The binder covered a surface of a bacterial DUF4031 domain-containing protein made up of a helix rich in lysine and arginine, neighbouring strands bearing phenylalanine and histidine, and adjoining loops.

Target sequence: MAVYVDPIFDHGEKGLWCHLTGESMEELHTFAKQLGLRRIWFQPKSIPHYDLNPYLRQLAVENGAIPLSRKEFVKKVREMKAQWGE

Starting binder, a 91-residue minibinder: SAENLPYLIYYTETMLEHLEDEDYADIEFAFELFLDVADDEQKREYAGEIEEMARIFAAAGGRFSEGQKRRFHRLAVRLLRKVKRAFRAAQ

Folding the sequences together gives this model.
Amino acid sequence: MAVYVDPIFDHGEKGLWCHLTGESMEELHTFAKQLGLRRIWFQPKSIPHYDLNPYLRQLAVENGAIPLSRKEFVKKVREMKAQWGE
Amino acid sequence: SAENLPYLIYYTETMLEHLEDEDYADIEFAFELFLDVADDEQKREYAGEIEEMARIFAAAGGRFSEGQKRRFHRLAVRLLRKVKRAFRAAQ
Repeated sequence: MAVYVDPIFDHGEKGLWCHLTGESMEELHTFAKQLGLRRIWFQPKSIPHYDLNPYLRQLAVENGAIPLSRKEFVKKVREMKAQWGE
Repeated sequence: SAENLPYLIYYTETMLEHLEDEDYADIEFAFELFLDVADDEQKREYAGEIEEMARIFAAAGGRFSEGQKRRFHRLAVRLLRKVKRAFRAAQ
């Protein structure tokens, strides 16, 4: 099982964020819970993901999340959705 | 809505990054993500670019010709400029 993060992106006044996603939703939610994220913060639309600030992104990578470039991340999500039958 | 403008920028830039490598399926996926995020007002605001891009995908059949690639690039750059302008105005 793998979880992935993309690079930090500037959301202006909302601050700096990246996406955390994973190959299965159960494993994504388990990993996110271990980082201290609440399930209600999960966003199922577009790319199923949690938003991470820079501190949580660093923690995620330290705990085994695979960092990808934006280009690689969006490609990975397309590949995973094809496997999910979407 | 101004809250989703960073995502519109993100996906438009992703389209351009994949266009450089001619990764057709990934370009099309980024376009779909753009449409998922855009609200109705934004779809009306950017309809010119969106509709032309959709026509290019429909005509391409899974691979861009060189002319289609150039036309898509111009549309994506124009769209990116418009969304970035809206984002700056909202700050």

The target helix presented R70, K71, K75, R78 and K81 around the nonpolar V74 and V77, and was met by binder helices 1 and 2. Helix 1 also crossed target strand residues F9 and H11, helix 2 reached target loop residues S46 and I47, and helix 4 lay against target H11 and G12. All structures and binding effects described here were computed rather than measured, and may be mistaken.

## Design 1: position 26

Once D to E at position 26 was introduced into binder helix 2, the predicted interaction weakened sharply. The aspartate had rested against target K75 and formed salt bridges with K75 and R78, whereas the glutamate design could not be placed reliably. Since the charge was unchanged, the extra methylene may have carried the carboxylate out of position. The starting design remained the running best.

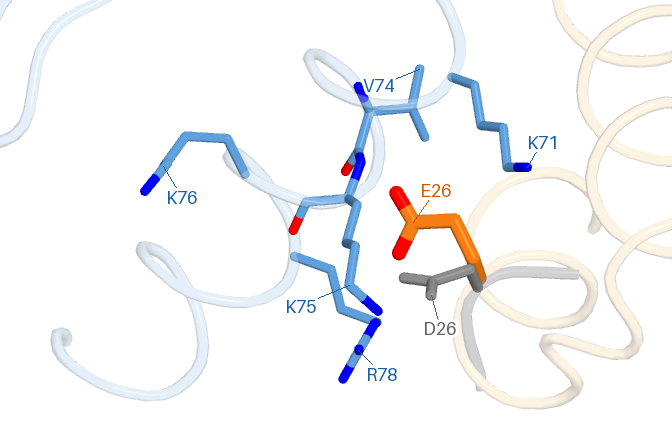
D to E at position 26, overlaid on the earlier pose near target K75 and R78, with the old side chain gray, the new one orange and target residues blue. In every panel, a dashed line is a polar contact in that particular model; the text counts only contacts that most of the models share.

## Design 2: position 13

Given E to S at position 13, in helix 1, the binder was expected to bind far worse. The glutamate had lain along target R70 and formed a salt bridge with it. Serine, short and neutral, could probably replace neither role, and no dependable binding pose emerged. The change was dropped.

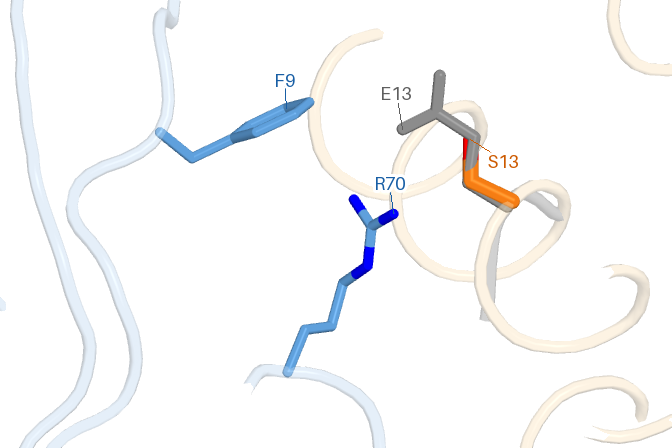
E to S at position 13, overlaid on the earlier pose beside target F9 and R70.

## Design 3: position 29

The binding prediction for F to D at position 29, in helix 2, was a large loss. The ring had covered target V74, V77, R78 and K81; with aspartate, the binder's placement became uncertain. A small charged group was apparently no substitute for broad nonpolar contact, even with basic residues nearby. The binder kept F29.

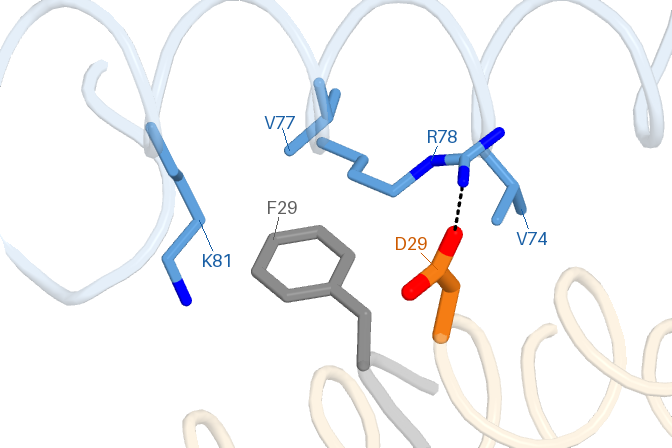
F to D at position 29, with target V74, V77, R78 and K81.

## Design 4: position 25

Predicted affinity following A to I at position 25, in helix 2, fell far below that of the running best. Both side chains touched target R78, so the contacts did not explain the loss. Isoleucine is bulkier than alanine and less favorable in a helix, and either property could have mattered. Alanine was retained.

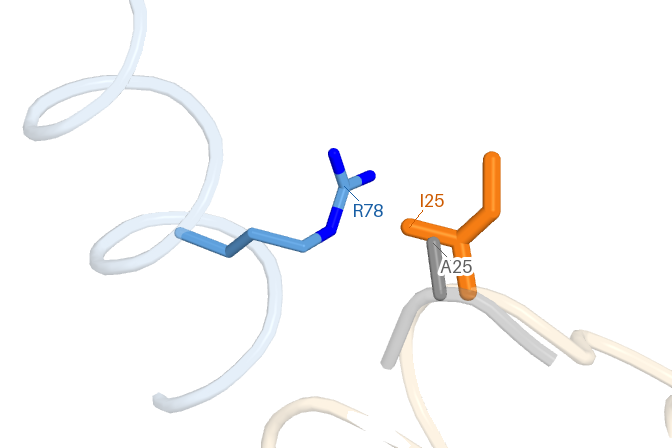
A to I at position 25, beside target R78.

## Design 5: position 18

Once H to L at position 18 was introduced into helix 1, the modelled interaction strengthened. Histidine had leaned on target K71 and hydrogen-bonded to its backbone, while leucine kept only the packing. Binder Y10 and Y11 also lost their contacts with target H19 and I47, respectively. A nonpolar side chain may have suited the hydrocarbon stem of the lysine well enough to outweigh these losses. This design became the running best.

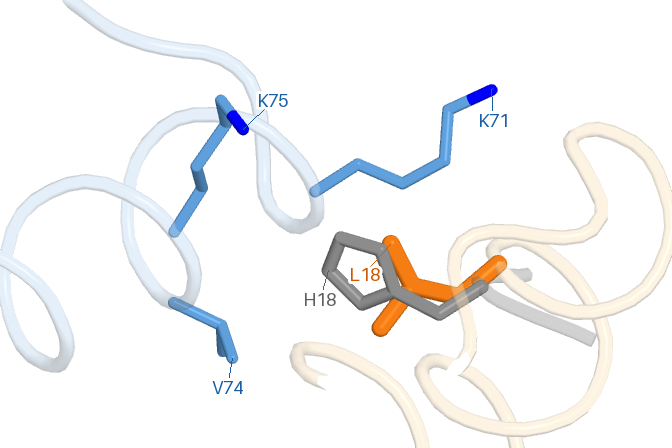
H to L at position 18, with target K71, V74 and K75.

## Design 6: position 18

Given L to D at position 18, the binder was predicted to bind much more weakly. Leucine had packed against target K71, but aspartate yielded no trustworthy arrangement of the complex. This suggested that the site called for nonpolar contact more than for a charge complementary to the lysine. Leucine stayed.

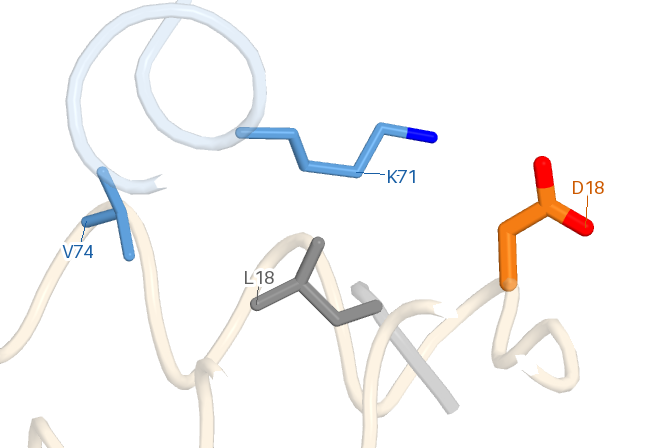
L to D at position 18, overlaid on the earlier pose near target K71 and V74.

## Design 7: positions 3 and 17

The prediction for E to L at position 3 together with E to Y at position 17, both in helix 1, was a large loss of binding. Binder E3 had formed a salt bridge with target K14, which leucine only grazed. Binder E17 had paired with target R70 and touched K71; tyrosine lay against both and made a backbone hydrogen bond to K71, but lacked the salt bridge. Elsewhere, binder Y7 gained a hydrogen bond to target D51, and binder P6 left target F9. Removing two charge pairs was a plausible cause, although the changes could not be judged separately. Neither was kept.

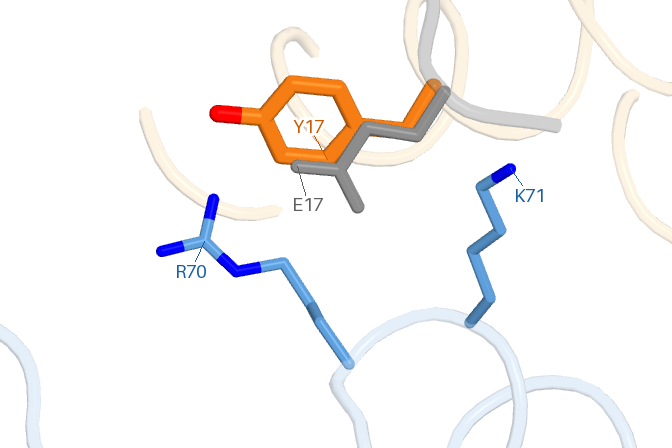
E to Y at position 17, with target R70 and K71.

## Design 8: position 29

Computed affinity following F to Y at position 29 stayed about level with the running best. Tyrosine preserved the contacts with target V77, R78 and K81, though not with V74. The shared aromatic ring seemed to do most of the work, with no evident benefit from the hydroxyl. Phenylalanine was carried forward.

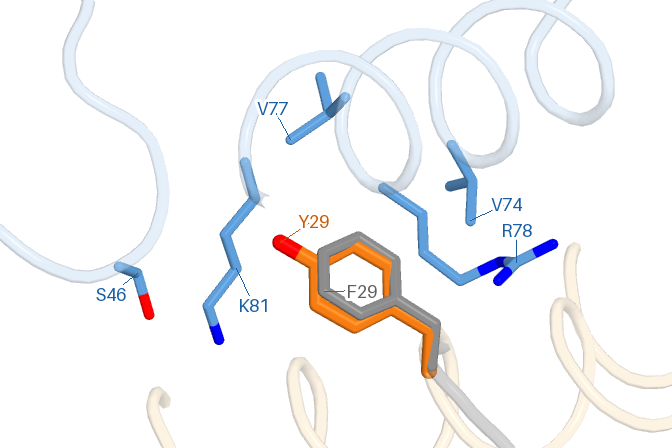
F to Y at position 29, among target S46, V74, V77, R78 and K81.

## Design 9: positions 7 and 32

Once Y to D at position 7 and E to K at position 32 were introduced, the predicted interaction strengthened. In helix 1, the tyrosine had rested on target H11 and H19, whereas aspartate scarcely reached H11. Position 32, in helix 2, had no lasting contact with the target before or after. The contacts thus left the gain unexplained, and neither change could be credited alone. Both joined L18 in the new running best.

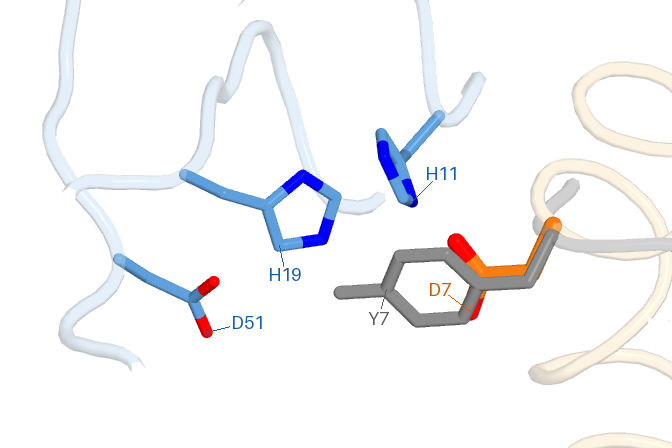
Y to D at position 7, with target H11, H19 and D51.

## Design 10: position 29

Given F to I at position 29, the binder was expected to bind far worse. Isoleucine still met target V74 and R78 but no longer reached V77 or K81. Binder L33 also lost contact with target V74, and binder D36 lost a hydrogen bond to target S46. Hydrophobicity alone appeared insufficient without the reach and flat face of a ring. The change was discarded.

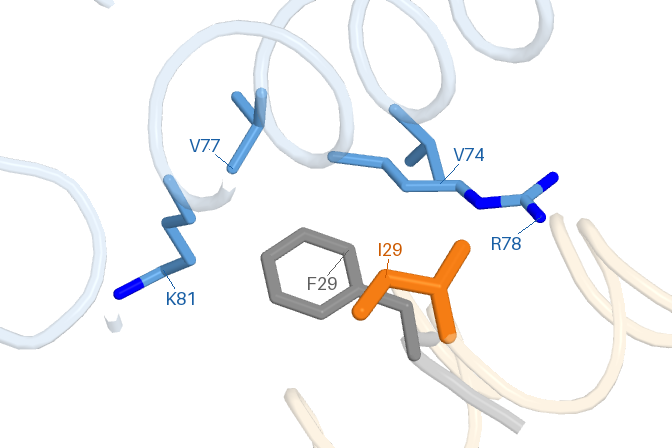
F to I at position 29, with target V74, V77, R78 and K81.

## Design 11: positions 25 and 91

The binding prediction for A to S at position 25 with Q to M at position 91 was a loss. Serine lay against target R78, which alanine only brushed in the running best. At the binder's C terminus, glutamine had lightly touched target G12 and E13, while methionine found no stable partner. Binder F87 also came away from target H11. Either change could have been responsible, and both were dropped.

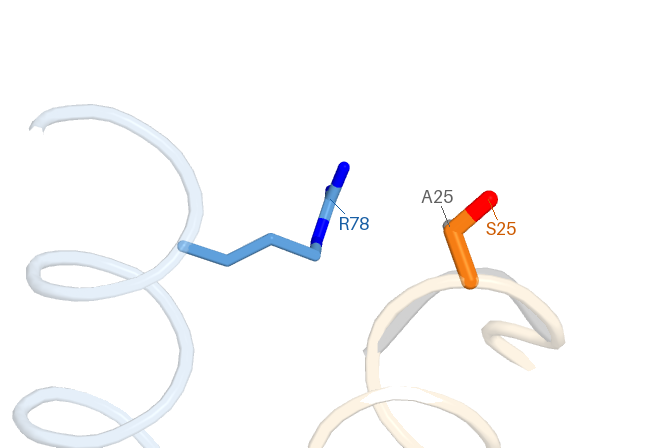
A to S at position 25, beside target R78.

## Design 12: position 87

Modelled affinity following F to N at position 87, in helix 4, decreased greatly relative to the running best. The ring had lain over target H11 and G12, whereas asparagine made no persistent contact. Glycine leaves the backbone accessible to a flat ring, and losing that fit probably outweighed a contact gained between binder L33 and target S46. Phenylalanine stayed.

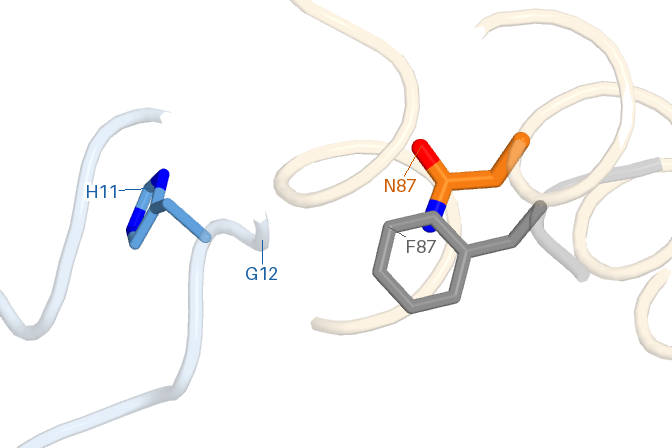
F to N at position 87, with target H11 and G12.

## Design 13: position 10

Once Y to E at position 10 was introduced into helix 1, the computed interaction weakened. Both residues packed against target F9 and R70, but glutamate exchanged the hydrogen bond to target D6 for a salt bridge with R70. That arginine already had acidic partners on the binder, so another may have been worth less than the ring and its hydroxyl. Tyrosine was retained.

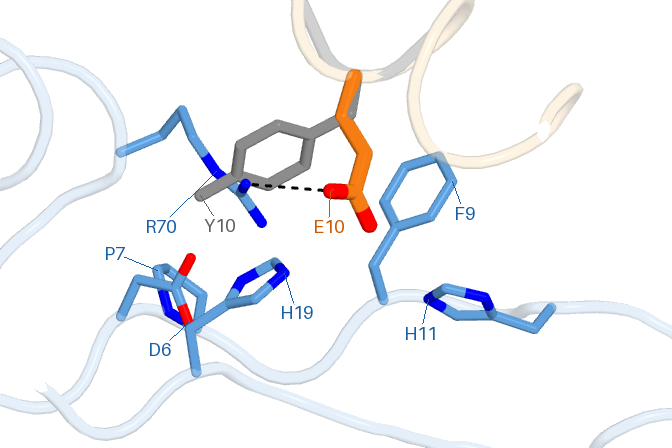
Y to E at position 10, with target D6, F9, H19 and R70.

## Design 14: position 18

Given L to F at position 18, the binder was predicted to bind better. Leucine had touched only target K71, whereas phenylalanine spanned K71, V74 and K75. Binder Y10 regained target H19, and binder L33 exchanged target V74 for S46. The ring probably covered more of the nonpolar patch formed by the valine and the lysine stems. This design, still carrying D7 and K32, became the running best.

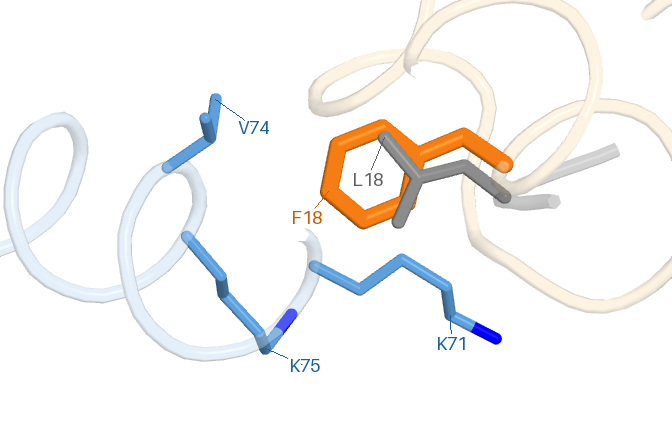
L to F at position 18, with target K71, V74 and K75.

## Design 15: position 9

The binding prediction for I to V at position 9, in helix 1, was essentially no change. Both side chains rested on target F9, suggesting that the additional carbon of isoleucine contributed little. The running best kept isoleucine.

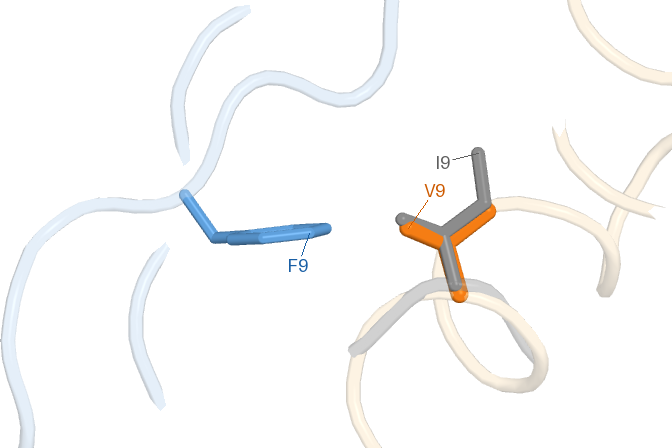
I to V at binder position 9, beside target F9.

## Design 16: position 18

Predicted affinity following F to W at position 18 dropped steeply from that of the running best. Tryptophan contacted the same target residues, K71, V74 and K75, and binder Y10 gained contact with target V74. The contacts did not account for the loss, although the larger indole may have exceeded the space comfortably available. Phenylalanine was retained.

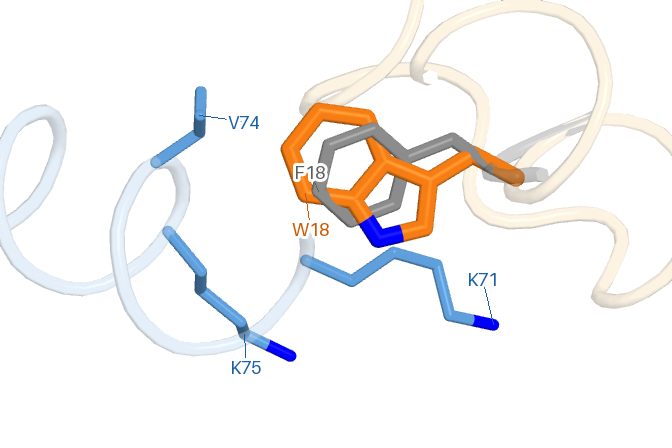
F to W at position 18, with target K71, V74 and K75.

## Design 17: positions 7 and 22

Once D to S at position 7 and E to Y at position 22 were introduced, the modelled interaction persisted almost unaltered. Serine gave up the aspartate's marginal contact with target H11, and position 22, in the loop between helices 1 and 2, held no regular contact in either form. Binder A25 settled against target R78. Both changed positions appeared peripheral, and neither change was carried forward.

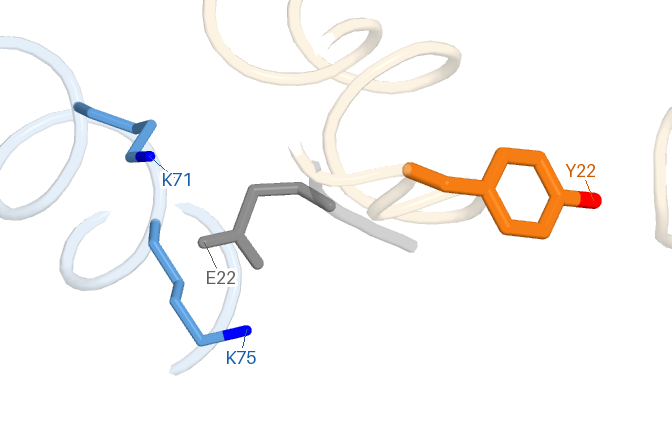
E to Y at position 22, with target K71 and K75.

## Design 18: position 13

Given E to W at position 13, the binder was expected to bind worse. Tryptophan kept the packing against target R70 and added target F9, but could not form the glutamate's salt bridge. A new salt bridge appeared between binder D23 and target K75. Together with the serine result, this suggested that charge pairing with R70 mattered more here than added surface. The change was dropped.

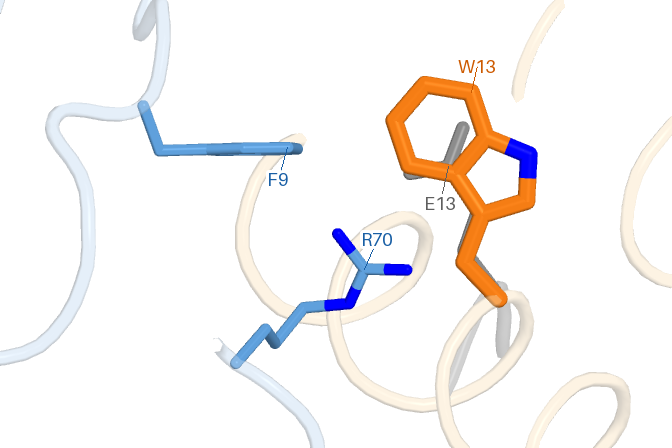
E to W at position 13, with target F9 and R70.

## The final design

Design 14 was the best overall and was predicted to bind far better than the starting binder, with a confidently modelled interface. It carried Y to D at position 7, H to F at position 18 (by way of leucine) and E to K at position 32.

Final sequence: SAENLPDLIYYTETMLEFLEDEDYADIEFAFKLFLDVADDEQKREYAGEIEEMARIFAAAGGRFSEGQKRRFHRLAVRLLRKVKRAFRAAQ

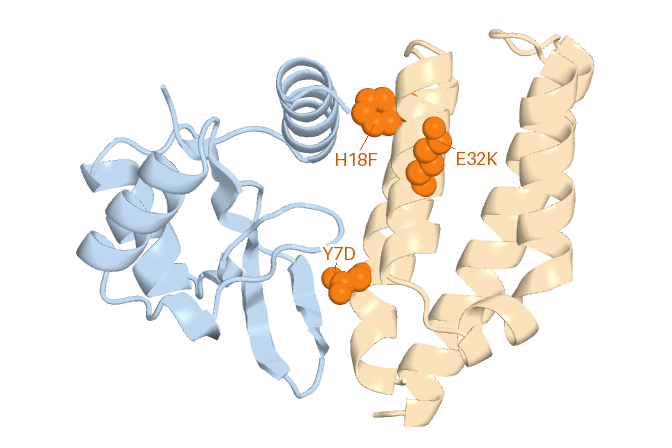
The whole final complex, with the target pale blue, the binder pale orange and the side chains that differ from the start as orange spheres.

## What the predictions favored

Along the target's basic helix, the predictions favored aromatic rings flanked by acidic side chains. Phenylalanine did best at binder position 18, over target K71, V74 and K75, and either phenylalanine or tyrosine served at position 29, over target V77, R78 and K81. Around them, binder E13 and E17 paired with target R70, binder D21 with target K71, and binder D26 with target K75 and R78. Of these acids, only E13 and D26 were tested individually.

On the neighbouring strands and loops, the predictions favored binder Y10, hydrogen-bonded to target D6, and binder F87, lying over target H11 and G12. Alanine was preferred at binder position 25, while positions 7, 9 and 22 allowed some variation. The predicted benefit of binder D7 and K32 was seen only as a pair.

The predictions argued against replacing the packing residues at binder positions 10, 18 and 29 with acids, despite the positive charge opposite them, and against removing the acid at 13 or the ring at 87. Size and shape appeared to matter even within a chemical class: tryptophan at 18, isoleucine at 25 or 29, and glutamate at 26 each brought a large predicted loss.